# Editing a minibinder against a Marinobacter protein-tyrosine-phosphatase

The target was a protein-tyrosine-phosphatase from an unclassified Marinobacter.

Target sequence: MGAYRHYQGVTPGAGQRVVFICSGNICRSPLAEYYARSLGLEAGSCGLDCGVGFPADPRVVQYGRQVNLNLDAHQTKRADEFPFRPDDLIVVMEPKHVRKFHQQVGTKHKIVLAGLCCPEPFPYLHDPYNCSPQYFARCEALVMSSVRGLCAKN

Starting binder sequence: NPMIKKIIKKLDQIIKDLFAPIFDLRDIARELKKSENPLSKDVRKIAADILTVSEKIDKVIEKLEKELQ

Modelled complex:
């Protein structure tokens, strides 16, 4: 993980909002947002390549219900229209999201790779959309694990 | 340049396709560790080596993206 050490996780400060970002804002980042809120964090989410106002993917809504998270209210938001605060902690799912975030938003925010917060670090939490049901559930469990890791570094 | 964009998409798909083998190998390493089989470490290293290949591919992608700028 030497190439990505700069994006290792930090615990959000008191009152610091965490903004989770993926491409579609339908599978990975909504789950992370809702789980982070259930753990007491102020959180939001948006997408780097998505439309506005669409629901989370039905499979992630179902996964959320199994872990007592209700994603029914989620609506996709675009990163280039999202009202970022200067002190937001940005959490992205893949290394390419860092580059796209810089292009669309800028370079002033602290960025973390979600997968580096997991007990077995892995810089890629890939889009589960086209995965088998088994690997879809694994990808979502890794998203949950990354959020717990982000919070556990107290 | 549309050829470079197609190459980037192909390389990104290769990285995505390596996700399942890496996690399957990590699962196998956990099973071997539960059995106290020392080959658990060898299998875990194989998974780490594949991850290193993914990182090398991503560096090629990054260089290709700079050529599009």
């Amino acid at each position: 993980m030497g190439a990505y050490r700069h994006y290792q996780g930090v615990t959000p400060g008191a009152g610091q909002r965490v903004v989770f970002i993926c491409s579609g804002n339908i599978c990975r980042s909504p789950l992370a947002e809702y789980y982070a809120r259930s753990l007491g964090l102020e959180a939001g989410s948006c997408g780097l390549d998505c439309g506005v106002g669409f629901p989370a993917d039905p499979r992630v809504v179902q996964y959320g219900r199994q872990v007592n998270l209700n994603l029914d209210a989620h609506q996709t938001k675009r990163a280039d229209e999202f009202p970022f605060r200067p002190d937001d902690l940005i959490v992205v799912m893949e290394p390419k999201h860092v580059r796209k975030f810089h292009q669309q938003v800028g370079t002033k925010h602290k960025i973390v790779l979600a997968g580096l917060c997991c007990p077995e670090p892995f810089p890629y939490l890939h889009d589960p959309y086209n995965c088998s049901p088994q690997y879809f559930a694994r990808c979502e469990a890794l998203v949950m694990s990354s959020v717990r890791g982000l919070c556990a570094k107290n | 340049n549309p050829m470079i964009k197609k190459i980037i998409k192909k390389l990104d798909q290769i990285i995505k396709d390596l996700f399942a083998p890496i996690f399957d190998l990590r699962d196998i390493a956990r099973e071997l560790k539960k059995s106290e089989n020392p080959l658990s470490k060898d299998v875990r290293k194989i998974a780490a080596d594949i991850l290193t290949v993914s990182e090398k591919i991503d560096k090629v992608i990054e260089k290709l993206e700079k050529e599009l700028q």

Nothing here was measured in a lab: the structures were predicted, and the effect of each edit was judged by computation.

## 1. Proline 2 to lysine

We begin at the start of the binder's first helix, where changing proline 2 to lysine left the ranking about the same. Neither side chain made steady contact with the target, so the added charge had no obvious partner. Farther along, the binder's Ala20 lost its packing against the target's Tyr135, at no apparent cost. Pro2 stayed.

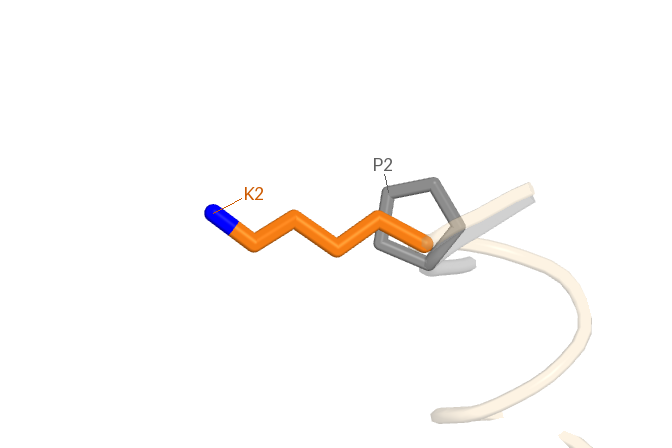
Binder proline 2 to lysine, with the old side chain in gray and the new in orange; target residues, blue in these close-ups, are too distant to appear here. In every panel, a dashed line is a polar contact in that particular model; some don't hold up in repeat predictions, and the text doesn't count them.

## 2. Glutamate 55 to asparagine

Changing glutamate 55 to asparagine, in the binder's second helix, gave a design that far outperformed the start in silico. Glu55 had rested against the target's Tyr4. Asn55 kept that contact and added a hydrogen bond to the target's Tyr124, while the binder's neighboring Ser54 now packed against Tyr124 as well.

Asparagine is shorter, neutral, and able to donate hydrogen bonds as well as accept them, which probably let the helix settle more snugly against this target loop. This became the best design so far.

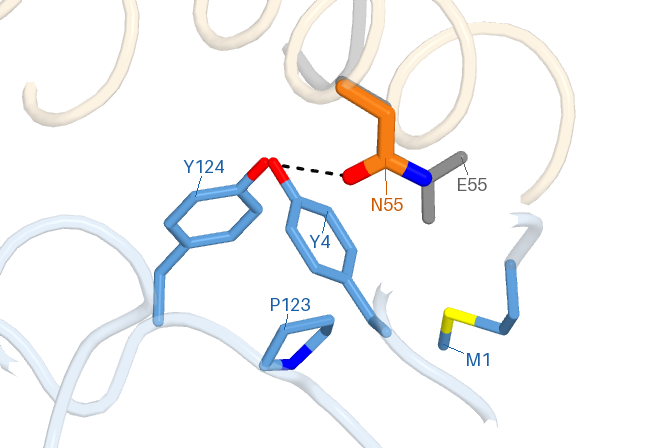
Binder glutamate 55 to asparagine, with target Met1, Tyr4, Pro123 and Tyr124.

## 3. Aspartate 58 to glutamate

One turn along that helix, aspartate 58 to glutamate ranked far worse than the best design so far. Asp58 had done two jobs, hydrogen bonding to the target's Tyr4 and forming a salt bridge with its Arg99. With glutamate, the binder could no longer be placed reliably. The charge was the same, so the extra methylene may have pushed the carboxylate beyond where it could serve both partners. Asp58 was retained.

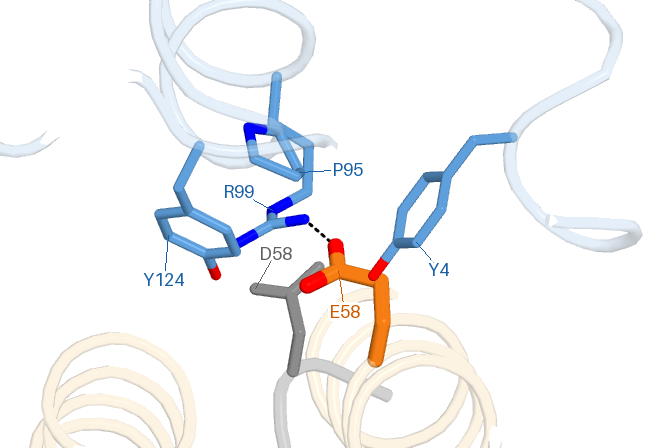
Binder aspartate 58 to glutamate, with target Tyr4, Pro95, Arg99 and Tyr124.

## 4. Serine 54 to phenylalanine

Serine 54 to phenylalanine, also in the second helix, underperformed by a wide margin in silico. The binder's Ser54 had lain against the target's Tyr124, joined to it by a backbone hydrogen bond. The edited binder had no dependable predicted position. A bulky ring probably could not fit where the two chains came so close, and the serine stayed.

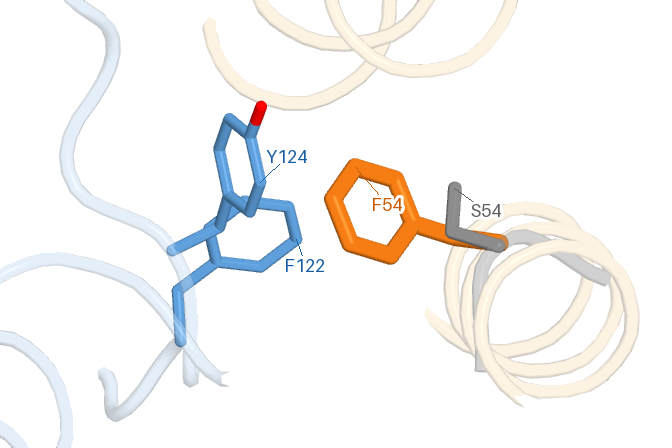
Binder serine 54 to phenylalanine, with target Phe122 and Tyr124.

## 5. Phenylalanine 23 to tyrosine

Back on the binder's first helix, phenylalanine 23 to tyrosine ranked far worse. Phe23 had nestled against the target's Phe122, Arg138 and Leu142, and with tyrosine the arrangement of the complex became uncertain. Why would one hydroxyl matter so much? It needs both room and a hydrogen-bonding partner, and this largely greasy patch may have offered neither. The edit was dropped.

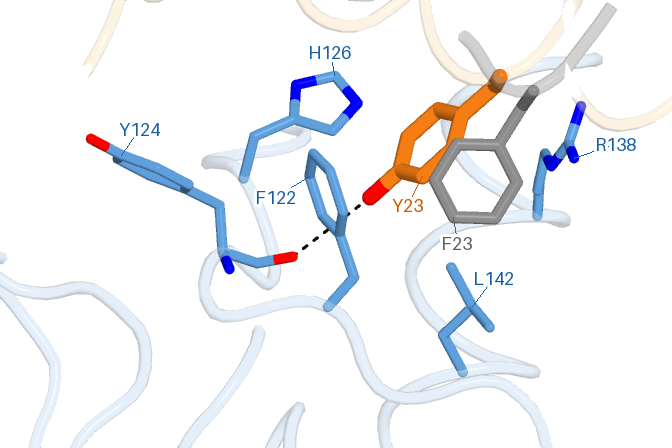
Binder phenylalanine 23 to tyrosine, with target Phe122, Tyr124, His126, Arg138 and Leu142.

## 6. Aspartate 58 to serine

The design with aspartate 58 changed to serine also ranked far worse, and gave no trustworthy model of the complex. Serine is short and uncharged, so it could not reproduce the salt bridge to the target's Arg99 and might not have reached Tyr4. Taken with the glutamate result, this suggested that the position needed both aspartate's charge and its length. Asp58 remained.

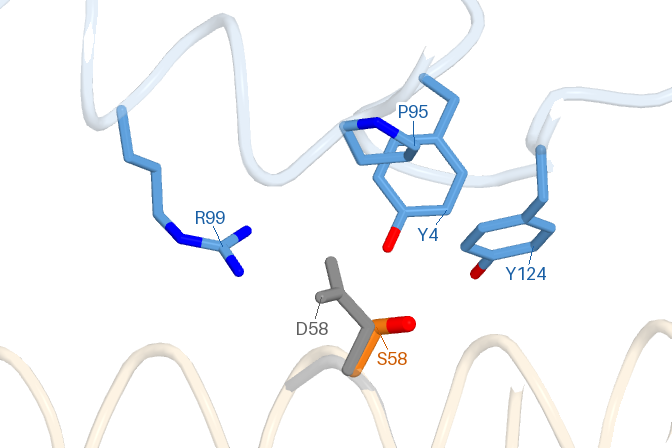
Binder aspartate 58 to serine, laid onto the earlier design's pose, with target Tyr4, Pro95, Arg99 and Tyr124.

## 7. Isoleucine 22 to arginine

With isoleucine 22 changed to arginine in its first helix, the binder badly underperformed in silico. Ile22 had offered a compact hydrophobic surface to the target's Phe122, whereas the arginine design found no convincing placement. Arginine can stack on aromatic rings, but here a long, charged side chain seemed a poor substitute for nonpolar packing. Ile22 was kept.

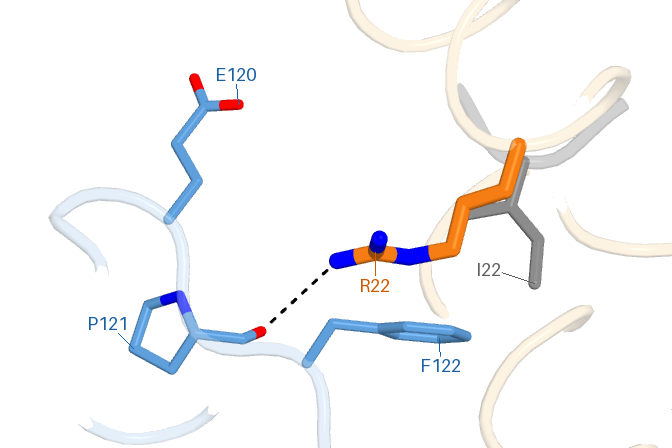
Binder isoleucine 22 to arginine, with target Glu120, Pro121 and Phe122.

## 8. Leucine 18 to asparagine

Changing leucine 18 to asparagine, in the same helix, produced a design that ranked better. Neither residue had a lasting contact with the target, so the contacts did not explain the gain. An effect on how the binder's own helices sat together was possible, but that is only a guess. The design with Asn18 and Asn55 became the best so far.

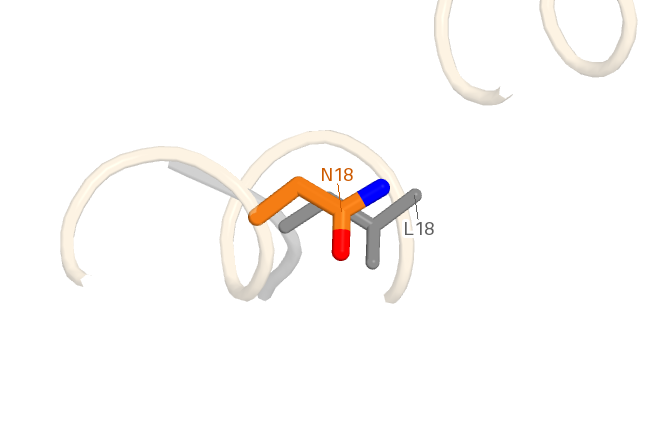
Binder leucine 18 to asparagine, with no target residue near enough to be drawn.

## 9. Glutamate 65 to asparagine

Near the end of the binder's second helix, glutamate 65 to asparagine ranked far worse than that design. Glu65 had leaned on the target's Arg99 and formed a salt bridge with it. With asparagine, the binder's position was left in doubt. The swap that had helped at position 55 here removed a charge that had a partner, which likely explained the difference. Glu65 stayed.

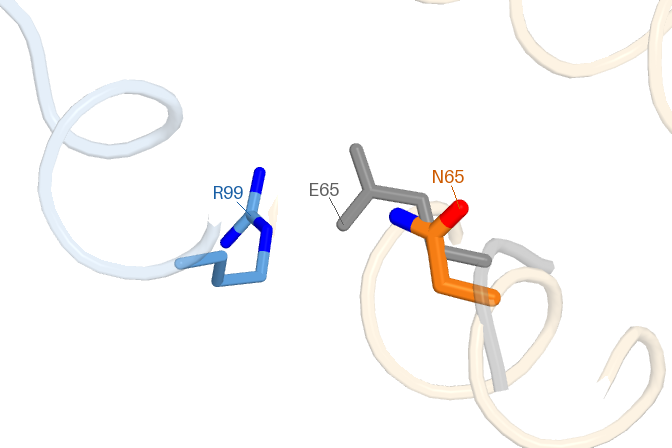
Binder glutamate 65 to asparagine, with target Arg99.

## 10. Glutamate 65 to isoleucine

Glutamate 65 to isoleucine underperformed heavily in silico too, again without a reliable placement. Isoleucine could in principle pack against the carbon chain of the target's Arg99, but could not pair with its charge. Both a polar and a nonpolar replacement had now lost ground, pointing to the salt bridge as what mattered. The glutamate was retained.

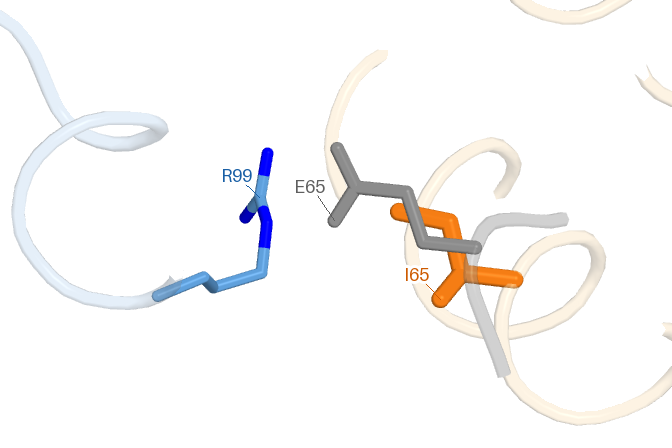
Binder glutamate 65 to isoleucine, with target Arg99.

## 11. Arginine 44 to lysine

The ranking held about level when arginine 44, in the binder's second helix, became lysine. Arg44 had formed a salt bridge with the target's Glu120, while Lys44 only grazed that residue. The binder's Arg30 also paired with Glu120, which may have made this bridge dispensable. With nothing gained, Arg44 stayed.

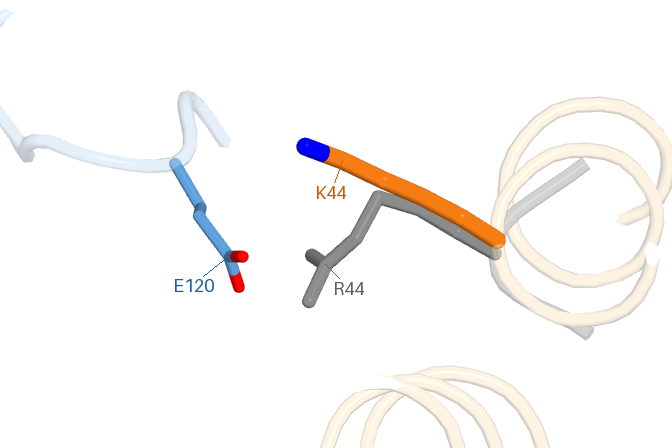
Binder arginine 44 to lysine, with target Glu120.

## 12. Glutamate 62 to tryptophan

Glutamate 62 to tryptophan, between the binder's Asp58 and Glu65, ranked worse. Glu62 had packed against the target's Arg99. The tryptophan gave that up and merely brushed the target's Tyr7 and Pro95, although Asp58 gained some packing on the target's Tyr4. A large ring with so little to rest on probably could not repay the loss of an acid beside Arg99. The edit was set aside.

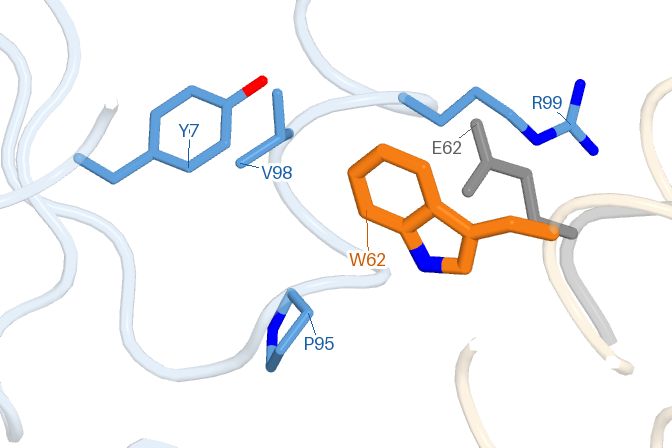
Binder glutamate 62 to tryptophan, with target Tyr7, Pro95, Val98 and Arg99.

## 13. Glutamine 69 to isoleucine

At the binder's C-terminal tip, glutamine 69 to isoleucine performed about the same in silico. Both side chains made only glancing contact with the target's Gln103, so there was apparently little for either polar or hydrophobic chemistry to do. Gln69 remained.

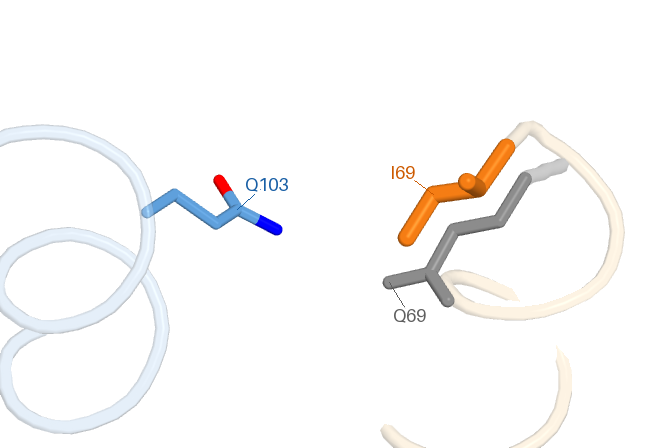
Binder glutamine 69 to isoleucine, with target Gln103.

## 14. Alanine 20 to glutamate

Alanine 20 to glutamate, in the binder's first helix, ranked neither better nor worse to any clear degree. Like the alanine, Glu20 packed against the target's Tyr135, and it formed no new polar bond. The site seemed to have room for a longer, charged side chain without rewarding it. Ala20 was kept.

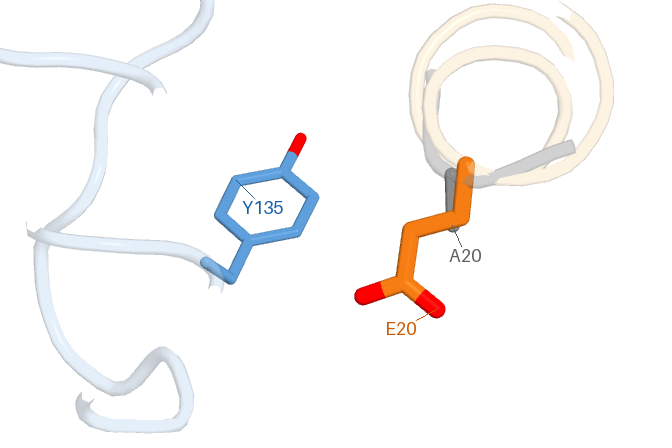
Binder alanine 20 to glutamate, with target Tyr135.

## 15. Isoleucine 22 to aspartate

Isoleucine 22 to aspartate ranked far worse. Asp22 still lay against the target's Phe122, but nearby contacts gave way. The binder's Phe19 lost its packing on the target's Arg138 and Leu142, and the binder's Arg26 lost its hydrogen bond to the backbone of the target's Pro121. Charges of both signs had now fared poorly here, suggesting that this side of Phe122 needed a hydrophobic neighbor. Ile22 stayed.

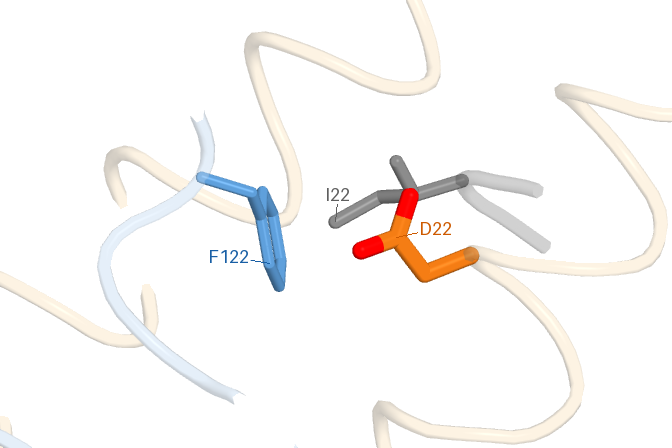
Binder isoleucine 22 to aspartate, with target Phe122.

## 16. Phenylalanine 19 to aspartate

Changing phenylalanine 19 to aspartate, one turn earlier in that helix, outperformed the best design so far in silico. Phe19 had packed broadly against the target's Phe122, His126, Tyr135, Arg138, Cys139 and Leu142. Asp19 kept the Phe122 contact and traded the remaining packing for hydrogen bonds to His126 and Tyr135.

Why might aspartate suit position 19 but not 22? Here the carboxylate found polar partners, and those directed bonds apparently outweighed the lost hydrophobic surface. The edit was carried forward.

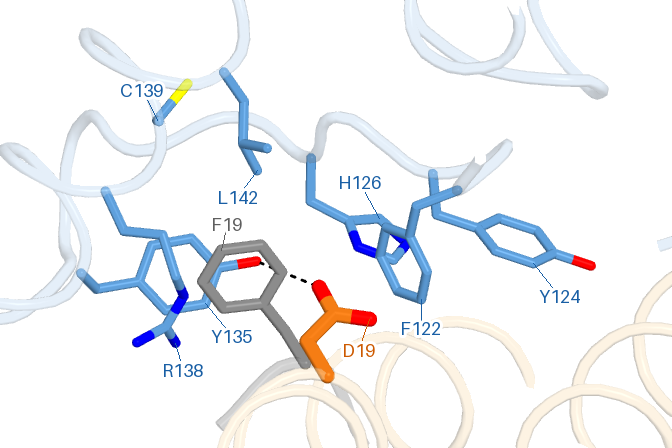
Binder phenylalanine 19 to aspartate, with target Phe122, Tyr124, His126, Tyr135, Arg138, Cys139 and Leu142.

## What the predictions favored

The best design overall combined three edits: glutamate 55 to asparagine, leucine 18 to asparagine and phenylalanine 19 to aspartate. It ranked far better than the start, and its interface was predicted with confidence.

Final binder sequence: NPMIKKIIKKLDQIIKDNDAPIFDLRDIARELKKSENPLSKDVRKIAADILTVSNKIDKVIEKLEKELQ

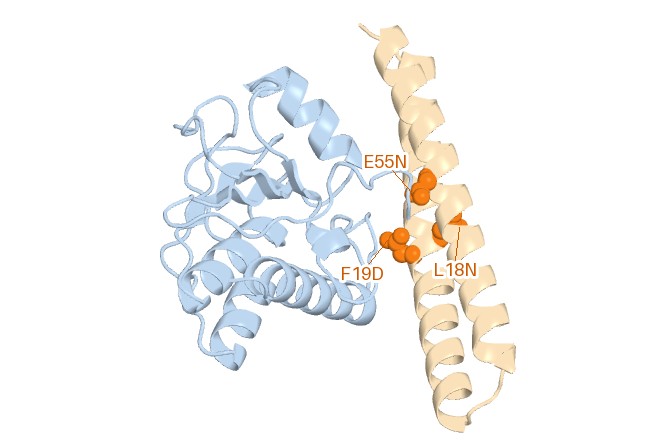
The whole final complex, with the target in pale blue, the binder in pale orange and the side chains that differ from the start as orange spheres.

So what did this target want? On the binder's first helix, the predictions favored hydrophobic Ile22 and Phe23 against the target's Phe122, with Asp19 hydrogen bonding to the target's His126 and Tyr135. Asn18 helped for reasons that remained unclear. The binder's Arg26, Arg30 and Arg44 paired with the target's Glu120, though only Arg44 was tested, and lysine did about as well there.

On the second helix, they favored a small Ser54 and a neutral, hydrogen-bonding Asn55 at the target's Tyr124, followed by acidic Asp58, Glu62 and Glu65 facing the target's Arg99. Binder positions 2, 20 and 69 tolerated the edits tried. The changes to avoid, by these predictions, were a charge at 22, a hydroxyl on the ring at 23, bulky rings at 54 or 62, a longer or uncharged side chain at 58, and loss of the negative charge at 65.